The target was a YjbQ family protein.

Target sequence: MKVFTRELRFSTEGEIDLVDITHEVERIVEESGVQNGQVLVFVPGATGAIITIEHESGLLEDFKRALKELIPKGAGYLHDRIDDNAHSHLRASLLGASECFPVVDGRLVRGTWQQIFFVELDVRPRHRRVVVQVIGE

Starting binder sequence: GVIFLNPEDGLKPYDLDDLEAAVEAFSEYLGDDPDAVREYLRLVAEGDDEAANAAWEELIRRKRQQ

All structures and binding outcomes here came from prediction, and none was measured.

The first candidate, F4V, underperformed the starting baseline in silico. In the binder's first strand, F4 had packed against target L8 and E24 while its backbone hydrogen-bonded to that of target R9. Valine gave no reliable pose, perhaps because it was too short to replace the ring.

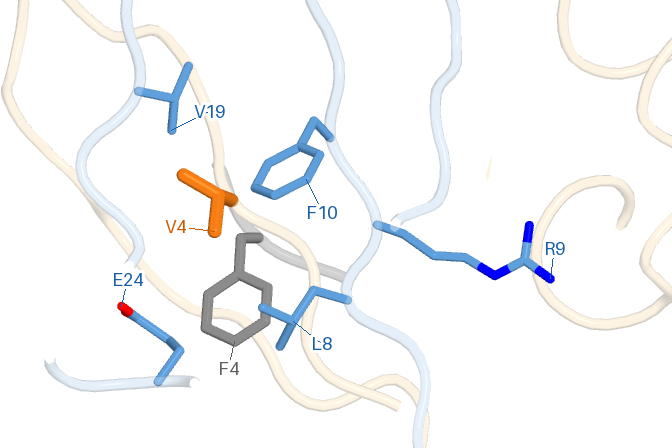
F4V beside target L8, R9, F10, V19 and E24, with the old side chain in gray, the new one in orange and target residues in blue. The close-ups each come from a single predicted structure, whose polar contacts are dashed; the text goes by what most predictions agree on, which may be fewer bonds.

F4D also lowered predicted affinity, and the binder could not be placed with confidence. Aspartate would have put a negative charge where the ring had met the target's nonpolar L8 and acidic E24, a likely mismatch with either.

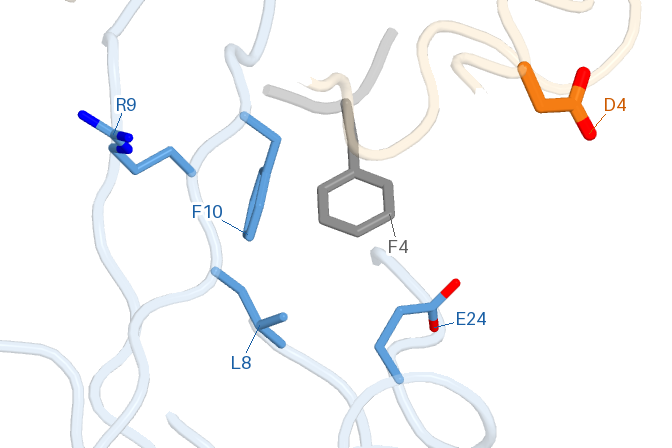
F4D, laid onto the earlier pose, near target L8, R9, F10 and E24.

A52Q, in the binder's third helix, was predicted to destabilize the complex. Glutamine packed against target H127 as alanine had, but binder N53 lost its packing on that histidine while binder I3 gained some. The larger side chain may have disturbed a close fit.

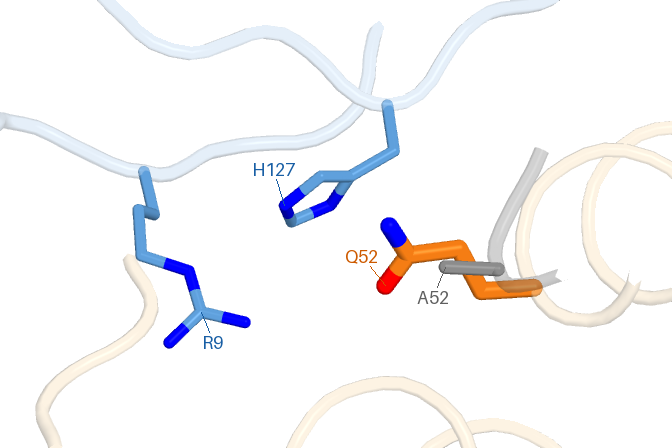
A52Q with target R9 and H127.

L11N outperformed the baseline in silico and replaced it. In this binder loop, leucine had packed on target V19 and E24; asparagine kept V19 and hydrogen-bonded to target D17, a suitable partner for its amide. The binder's strand also settled differently: V2 paired with the backbone of target R9, and I3 and F4 packed on target F10. These gains apparently outweighed lost packing on target L8, R124 and H127.

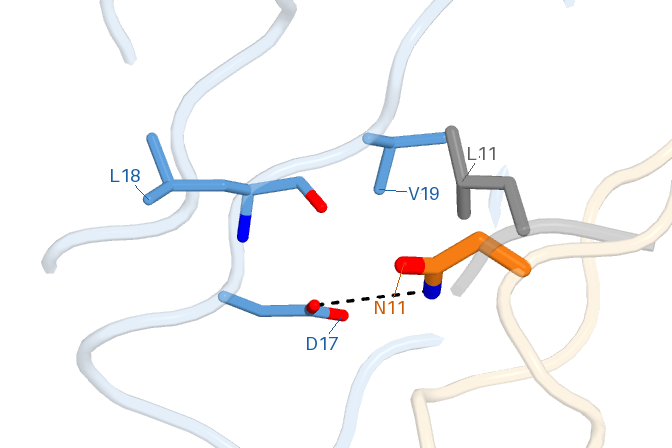
L11N near target D17, L18 and V19, with the old binder laid onto the new pose.

With A52N, predicted affinity fell sharply. The packing of alanine on target H127 gave way to an uncertain pose. Together with A52Q, this suggested little tolerance for a larger, polar side chain, although size alone could not explain why the shorter amide fared worse.

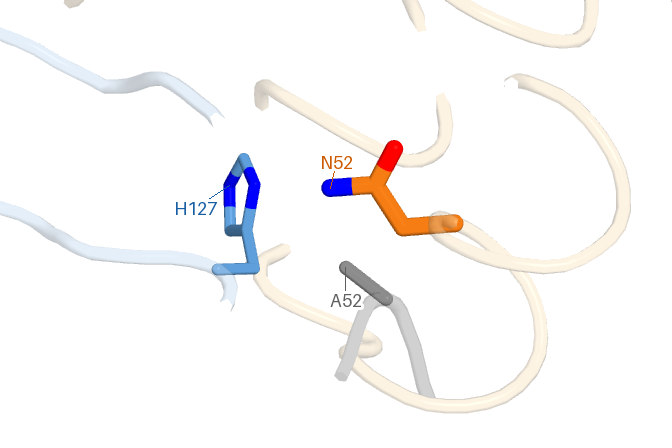
A52N next to target H127.

N53T, one position along the helix, was predicted to destabilize the complex substantially. Threonine kept asparagine's hydrogen bond to the backbone of target H127, so the local contact did not explain the drop. Elsewhere, binder N6 lost its backbone pairing with target S11 and its packing on T12, and binder D49 lost a salt bridge to target R9, whose new hydrogen bond with the backbone of binder V44 apparently did not compensate.

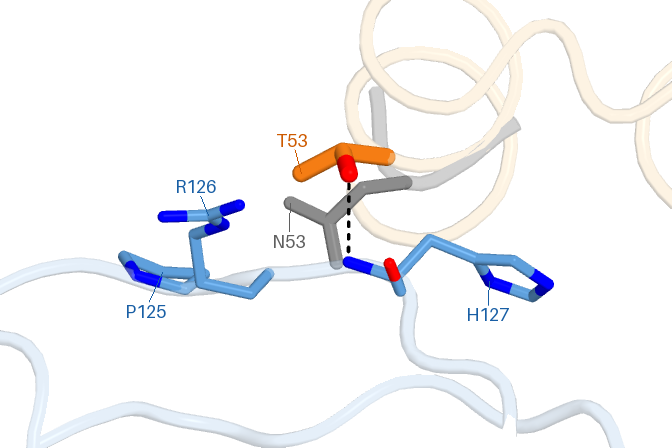
N53T near target P125, R126 and H127, with the old binder laid onto the new pose.

I60M underperformed by a wide margin in silico. Isoleucine, late in the third helix, had packed on target E13 and P125, whereas methionine yielded no dependable pose. Both are hydrophobic, so the compact, branched shape of isoleucine probably mattered.

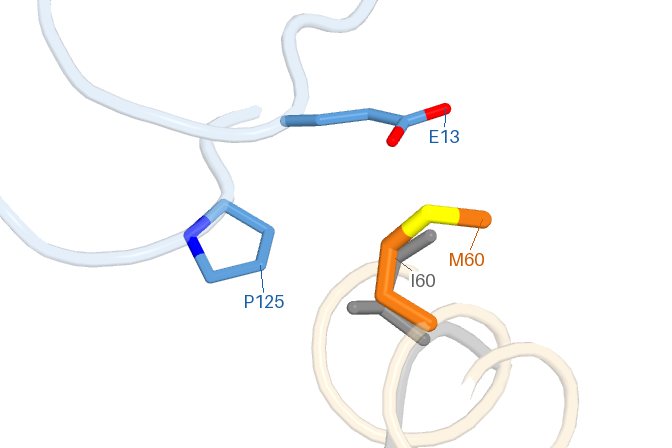
I60M with target E13 and P125.

Predicted affinity dropped steeply with N53H. Asparagine had hydrogen-bonded to the backbone of target H127, but the histidine variant had no well-defined binding position. Its ring can form hydrogen bonds, yet may have been too bulky to do so here.

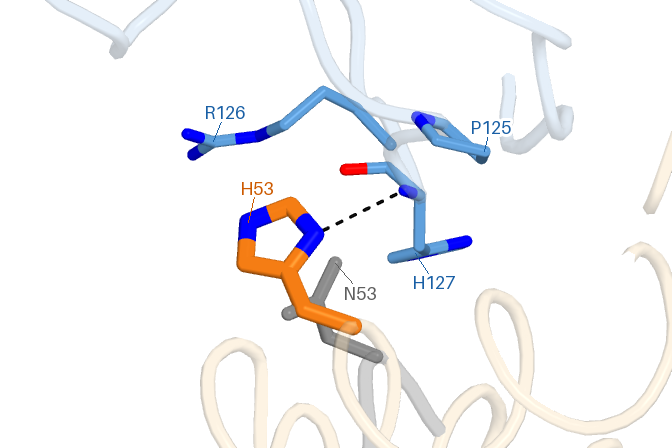
N53H beside target P125, R126 and H127.

N11W increased predicted affinity and became the baseline. Asparagine's hydrogen bond to target D17 was exchanged for packing across target S11, T12, D17 and V19, and binder F4 regained target L8. Binder N6 lost its contacts with target S11 and T12, and binder K63 its salt bridge to target E13. Since both asparagine and tryptophan had improved this position, the advantage seemed to lie in engaging the surface around D17, which a broad indole could cover more fully.

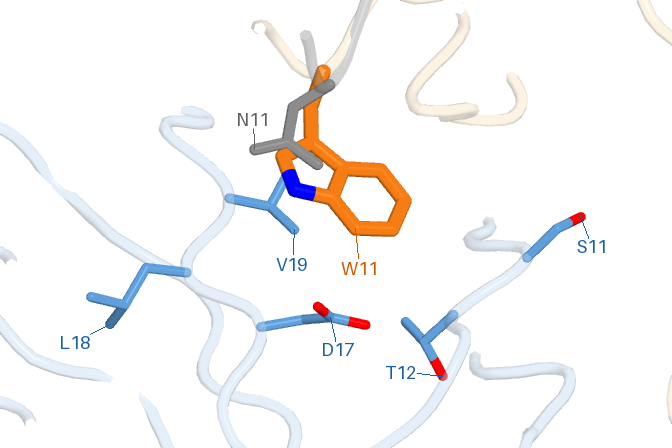
N11W with target S11, T12, D17, L18 and V19.

F26S, in the binder's first helix, was predicted to destabilize the complex severely. Phenylalanine had only grazed target S11, yet serine left the pose unresolved. So slight a contact did not account for the loss; the ring may have been supporting the binder's own fold.

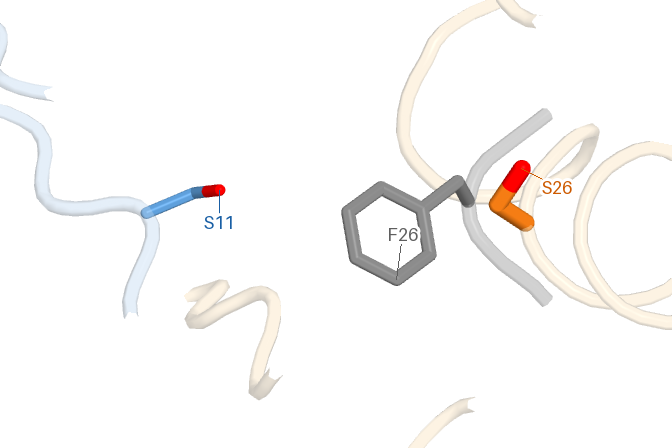
F26S near target S11.

On the W11 baseline, F4D underperformed heavily in silico. F4 now packed against target L8, F10, V19, I21 and E24, with its backbone paired to R9 and S11. Aspartate again produced no credible pose, consistent with the cost of burying a charge in a mostly hydrophobic patch.

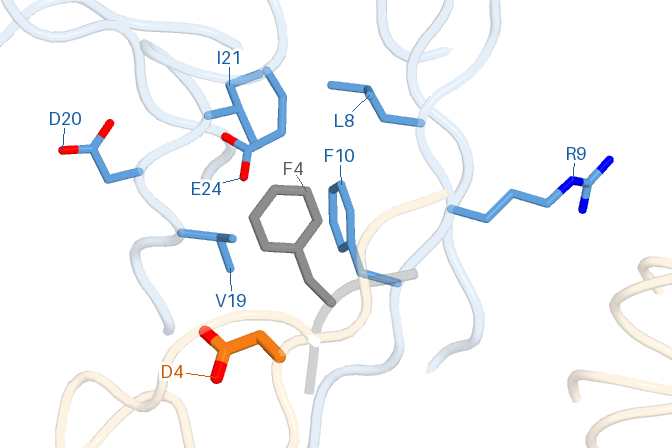
F4D among target L8, R9, F10, V19, D20, I21 and E24.

F4V on the same baseline caused a large decrease in predicted affinity. Valine kept the backbone pairing with target R9 but lost the pairing with S11 and the ring's packing. Binder V2 and I3 also came off target E24 and F10, respectively, although binder K63 recovered its salt bridge to target E13. The ring appeared to seat the whole strand, which a small hydrophobe could not do.

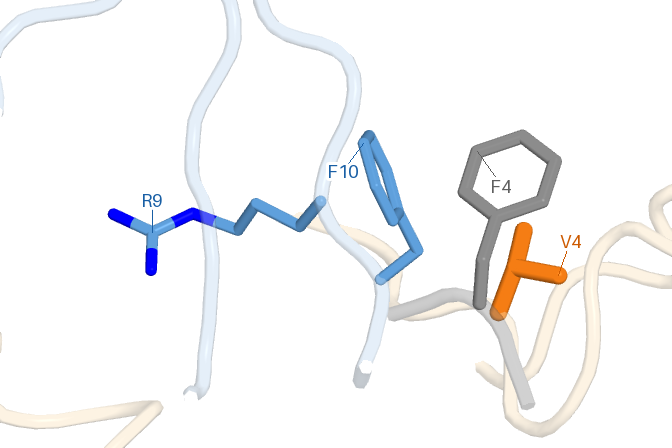
F4V near target R9 and F10, with the old binder laid onto the new pose.

L5S, in the same strand, lowered predicted affinity. Leucine had made only glancing contact with target S11. Serine hydrogen-bonded to it, but binder W11 stopped packing on that residue. The new bond may have been worth less than this packing and the leucine's hydrophobic bulk.

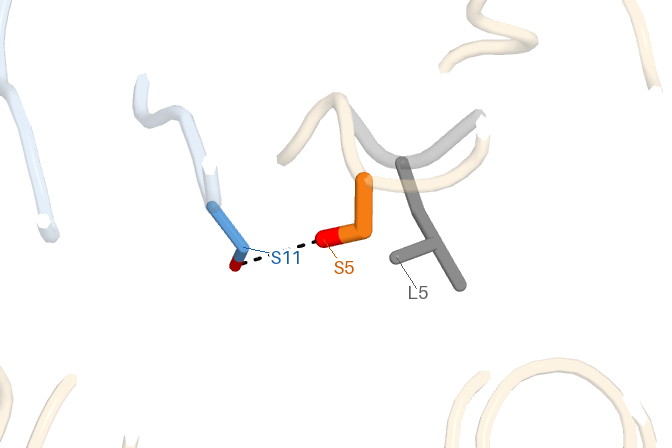
L5S beside target S11.

F4Y was predicted to destabilize the complex markedly. Tyrosine preserved the backbone pairing with target R9 and S11 and the packing on F10, V19, I21 and E24. It lost target L8, while binder F26, N53 and K63 gained contacts. These changes did not explain so large a drop, though the added hydroxyl may have been poorly accommodated among nonpolar neighbors.

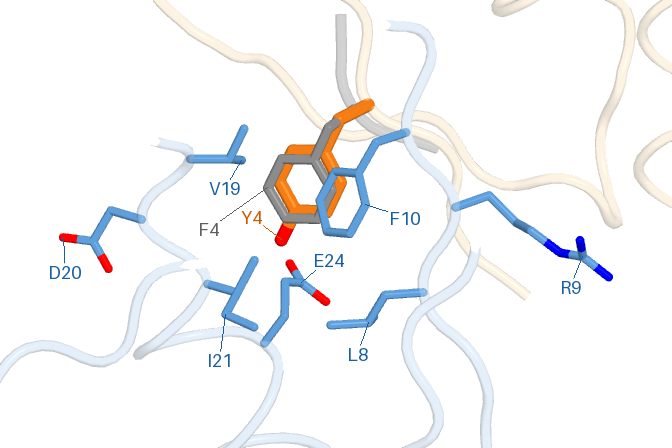
F4Y among target L8, R9, F10, V19, D20, I21 and E24.

Y40H, in the binder's second helix, underperformed in silico. Tyrosine had hydrogen-bonded to target S11 and H127 and packed on S11. Histidine scarcely reached either, probably because it is shorter, and new packing of binder F26 on target S11 did not make up the difference.

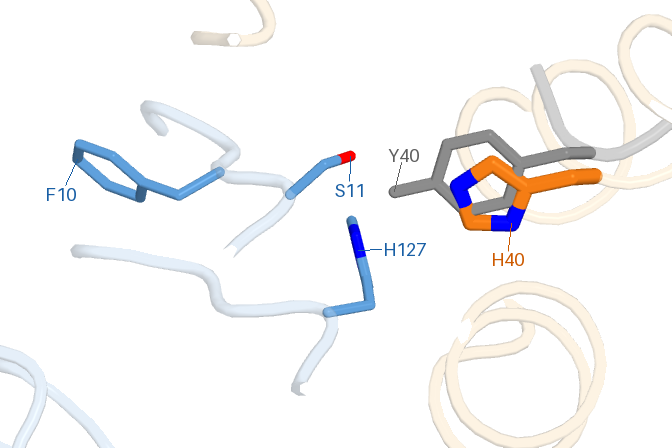
Y40H with target F10, S11 and H127.

Y40F reduced predicted affinity greatly. Without the hydroxyl, the ring lost the hydrogen bonds to target S11 and H127 and only brushed those residues. Binder V2, I3 and F4 also lost packing on target E24, F10 and V19, respectively. The two substitutions at position 40 pointed to a need for both tyrosine's reach and its polar tip.

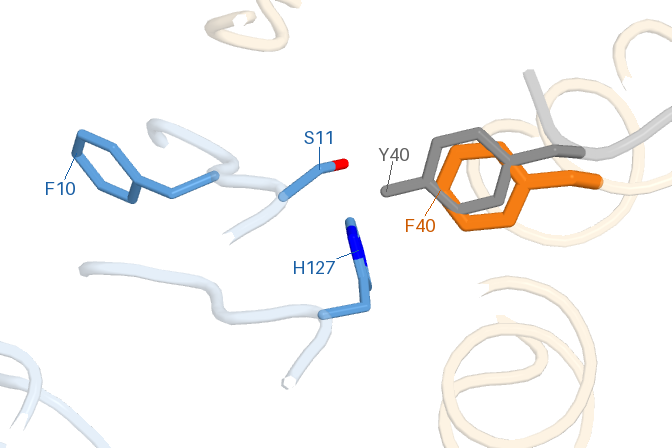
Y40F with target F10, S11 and H127.

W56M was predicted to be strongly destabilizing. From the third helix, tryptophan had packed on target S11, P125 and R126 and hydrogen-bonded to the backbone of T12, linking two stretches of the target chain. Methionine gave no trustworthy pose, plausibly because it has neither the flat ring nor the NH donor.

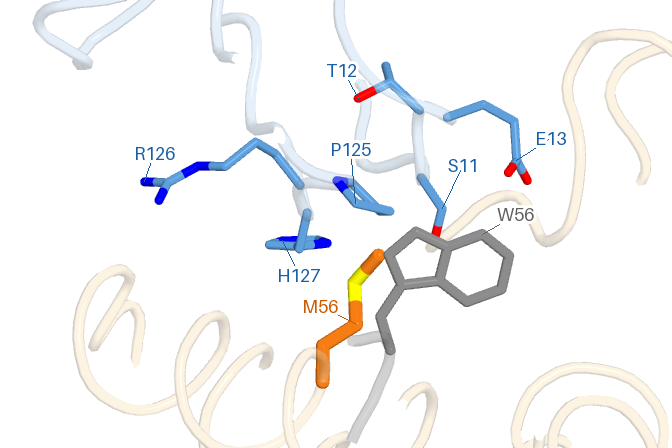
W56M near target S11, T12, E13, P125, R126 and H127.

Predicted affinity decreased with N53L. In this baseline, asparagine packed on target R126 and hydrogen-bonded to it and to the backbone of H127. Leucine retained only the packing. Binder W56 gained packing on target T12 and binder K63 a salt bridge to target E13, but these apparently did not offset the missing polar group.

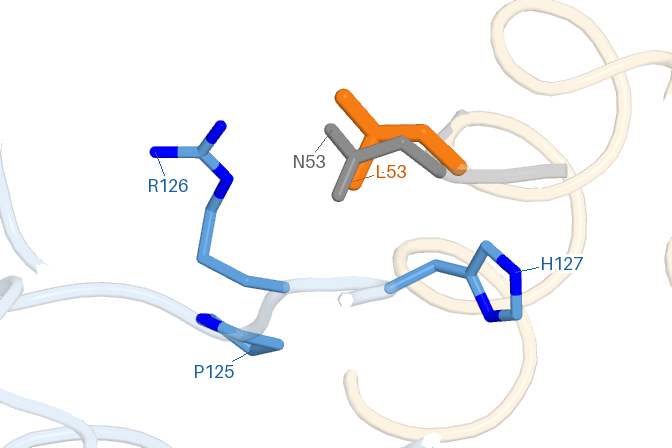
N53L beside target P125, R126 and H127.

N53T, now made alongside W11, outperformed the baseline in silico and was carried forward. Threonine kept the packing on target R126 and the hydrogen bond to the backbone of H127, while the hydrogen bond to R126 and the packing of binder F4 on target L8 disappeared. The contacts offered no clear reason for the gain. The same mutation had fared far worse alongside N11, so its value appeared to depend on the loop residue and the accompanying pose.

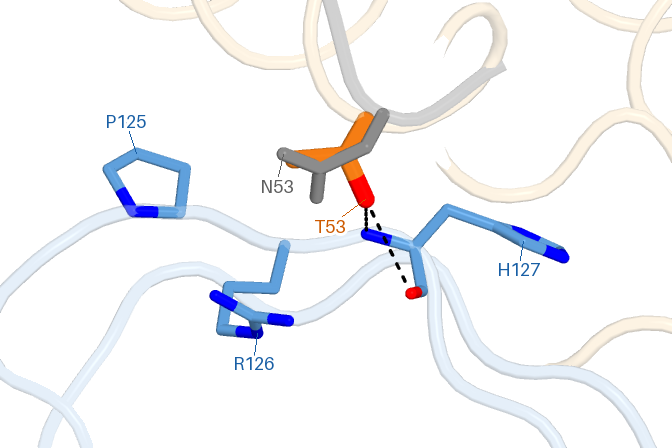
N53T beside target P125, R126 and H127.

The best design carried L11W, reached by way of asparagine, and N53T. It far outperformed the starting binder in silico and had a confidently predicted interface.

Final binder sequence: GVIFLNPEDGWKPYDLDDLEAAVEAFSEYLGDDPDAVREYLRLVAEGDDEAATAAWEELIRRKRQQ

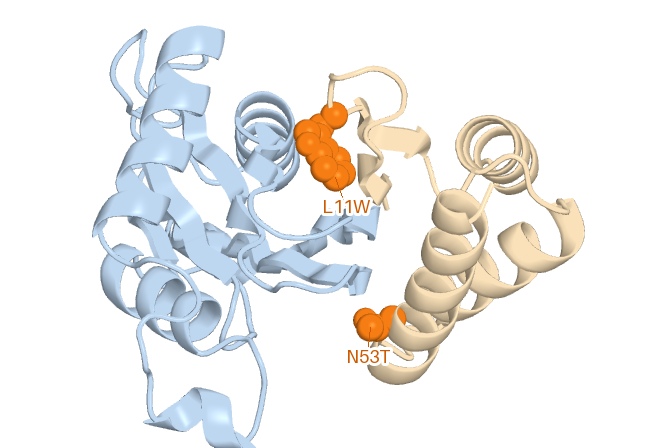
The final complex, with the target in pale blue, the binder in pale orange and the side chains that differ from the start as orange spheres.

Overall, the predictions favored a binder strand paired with the backbone of target R9 and S11, with phenylalanine at binder position 4 against target F10, V19, I21 and E24. In the binder's loop, tryptophan at 11 did best over target S11, T12, D17 and V19. From the helices, they favored tyrosine at 40 to hydrogen-bond with target S11 and H127, tryptophan at 56 to span target S11, T12, P125 and R126, and branched isoleucine at 60 against target E13 and P125. Near target H127, they preferred alanine at binder 52 and a small hydrogen-bonding residue at 53, with threonine ahead only once W11 was present. The final model also held salt bridges from binder D49 to target R9 and R129 and from binder E57 to target R124, though neither binder position was varied.

The predictions disfavored shrinking, charging or hydroxylating binder F4, removing the reach or hydroxyl of Y40, larger amides at 52, histidine or leucine at 53, and methionine at 56 or 60. They also argued against replacing binder L5 or F26 with serine, however little those hydrophobic residues touched the target.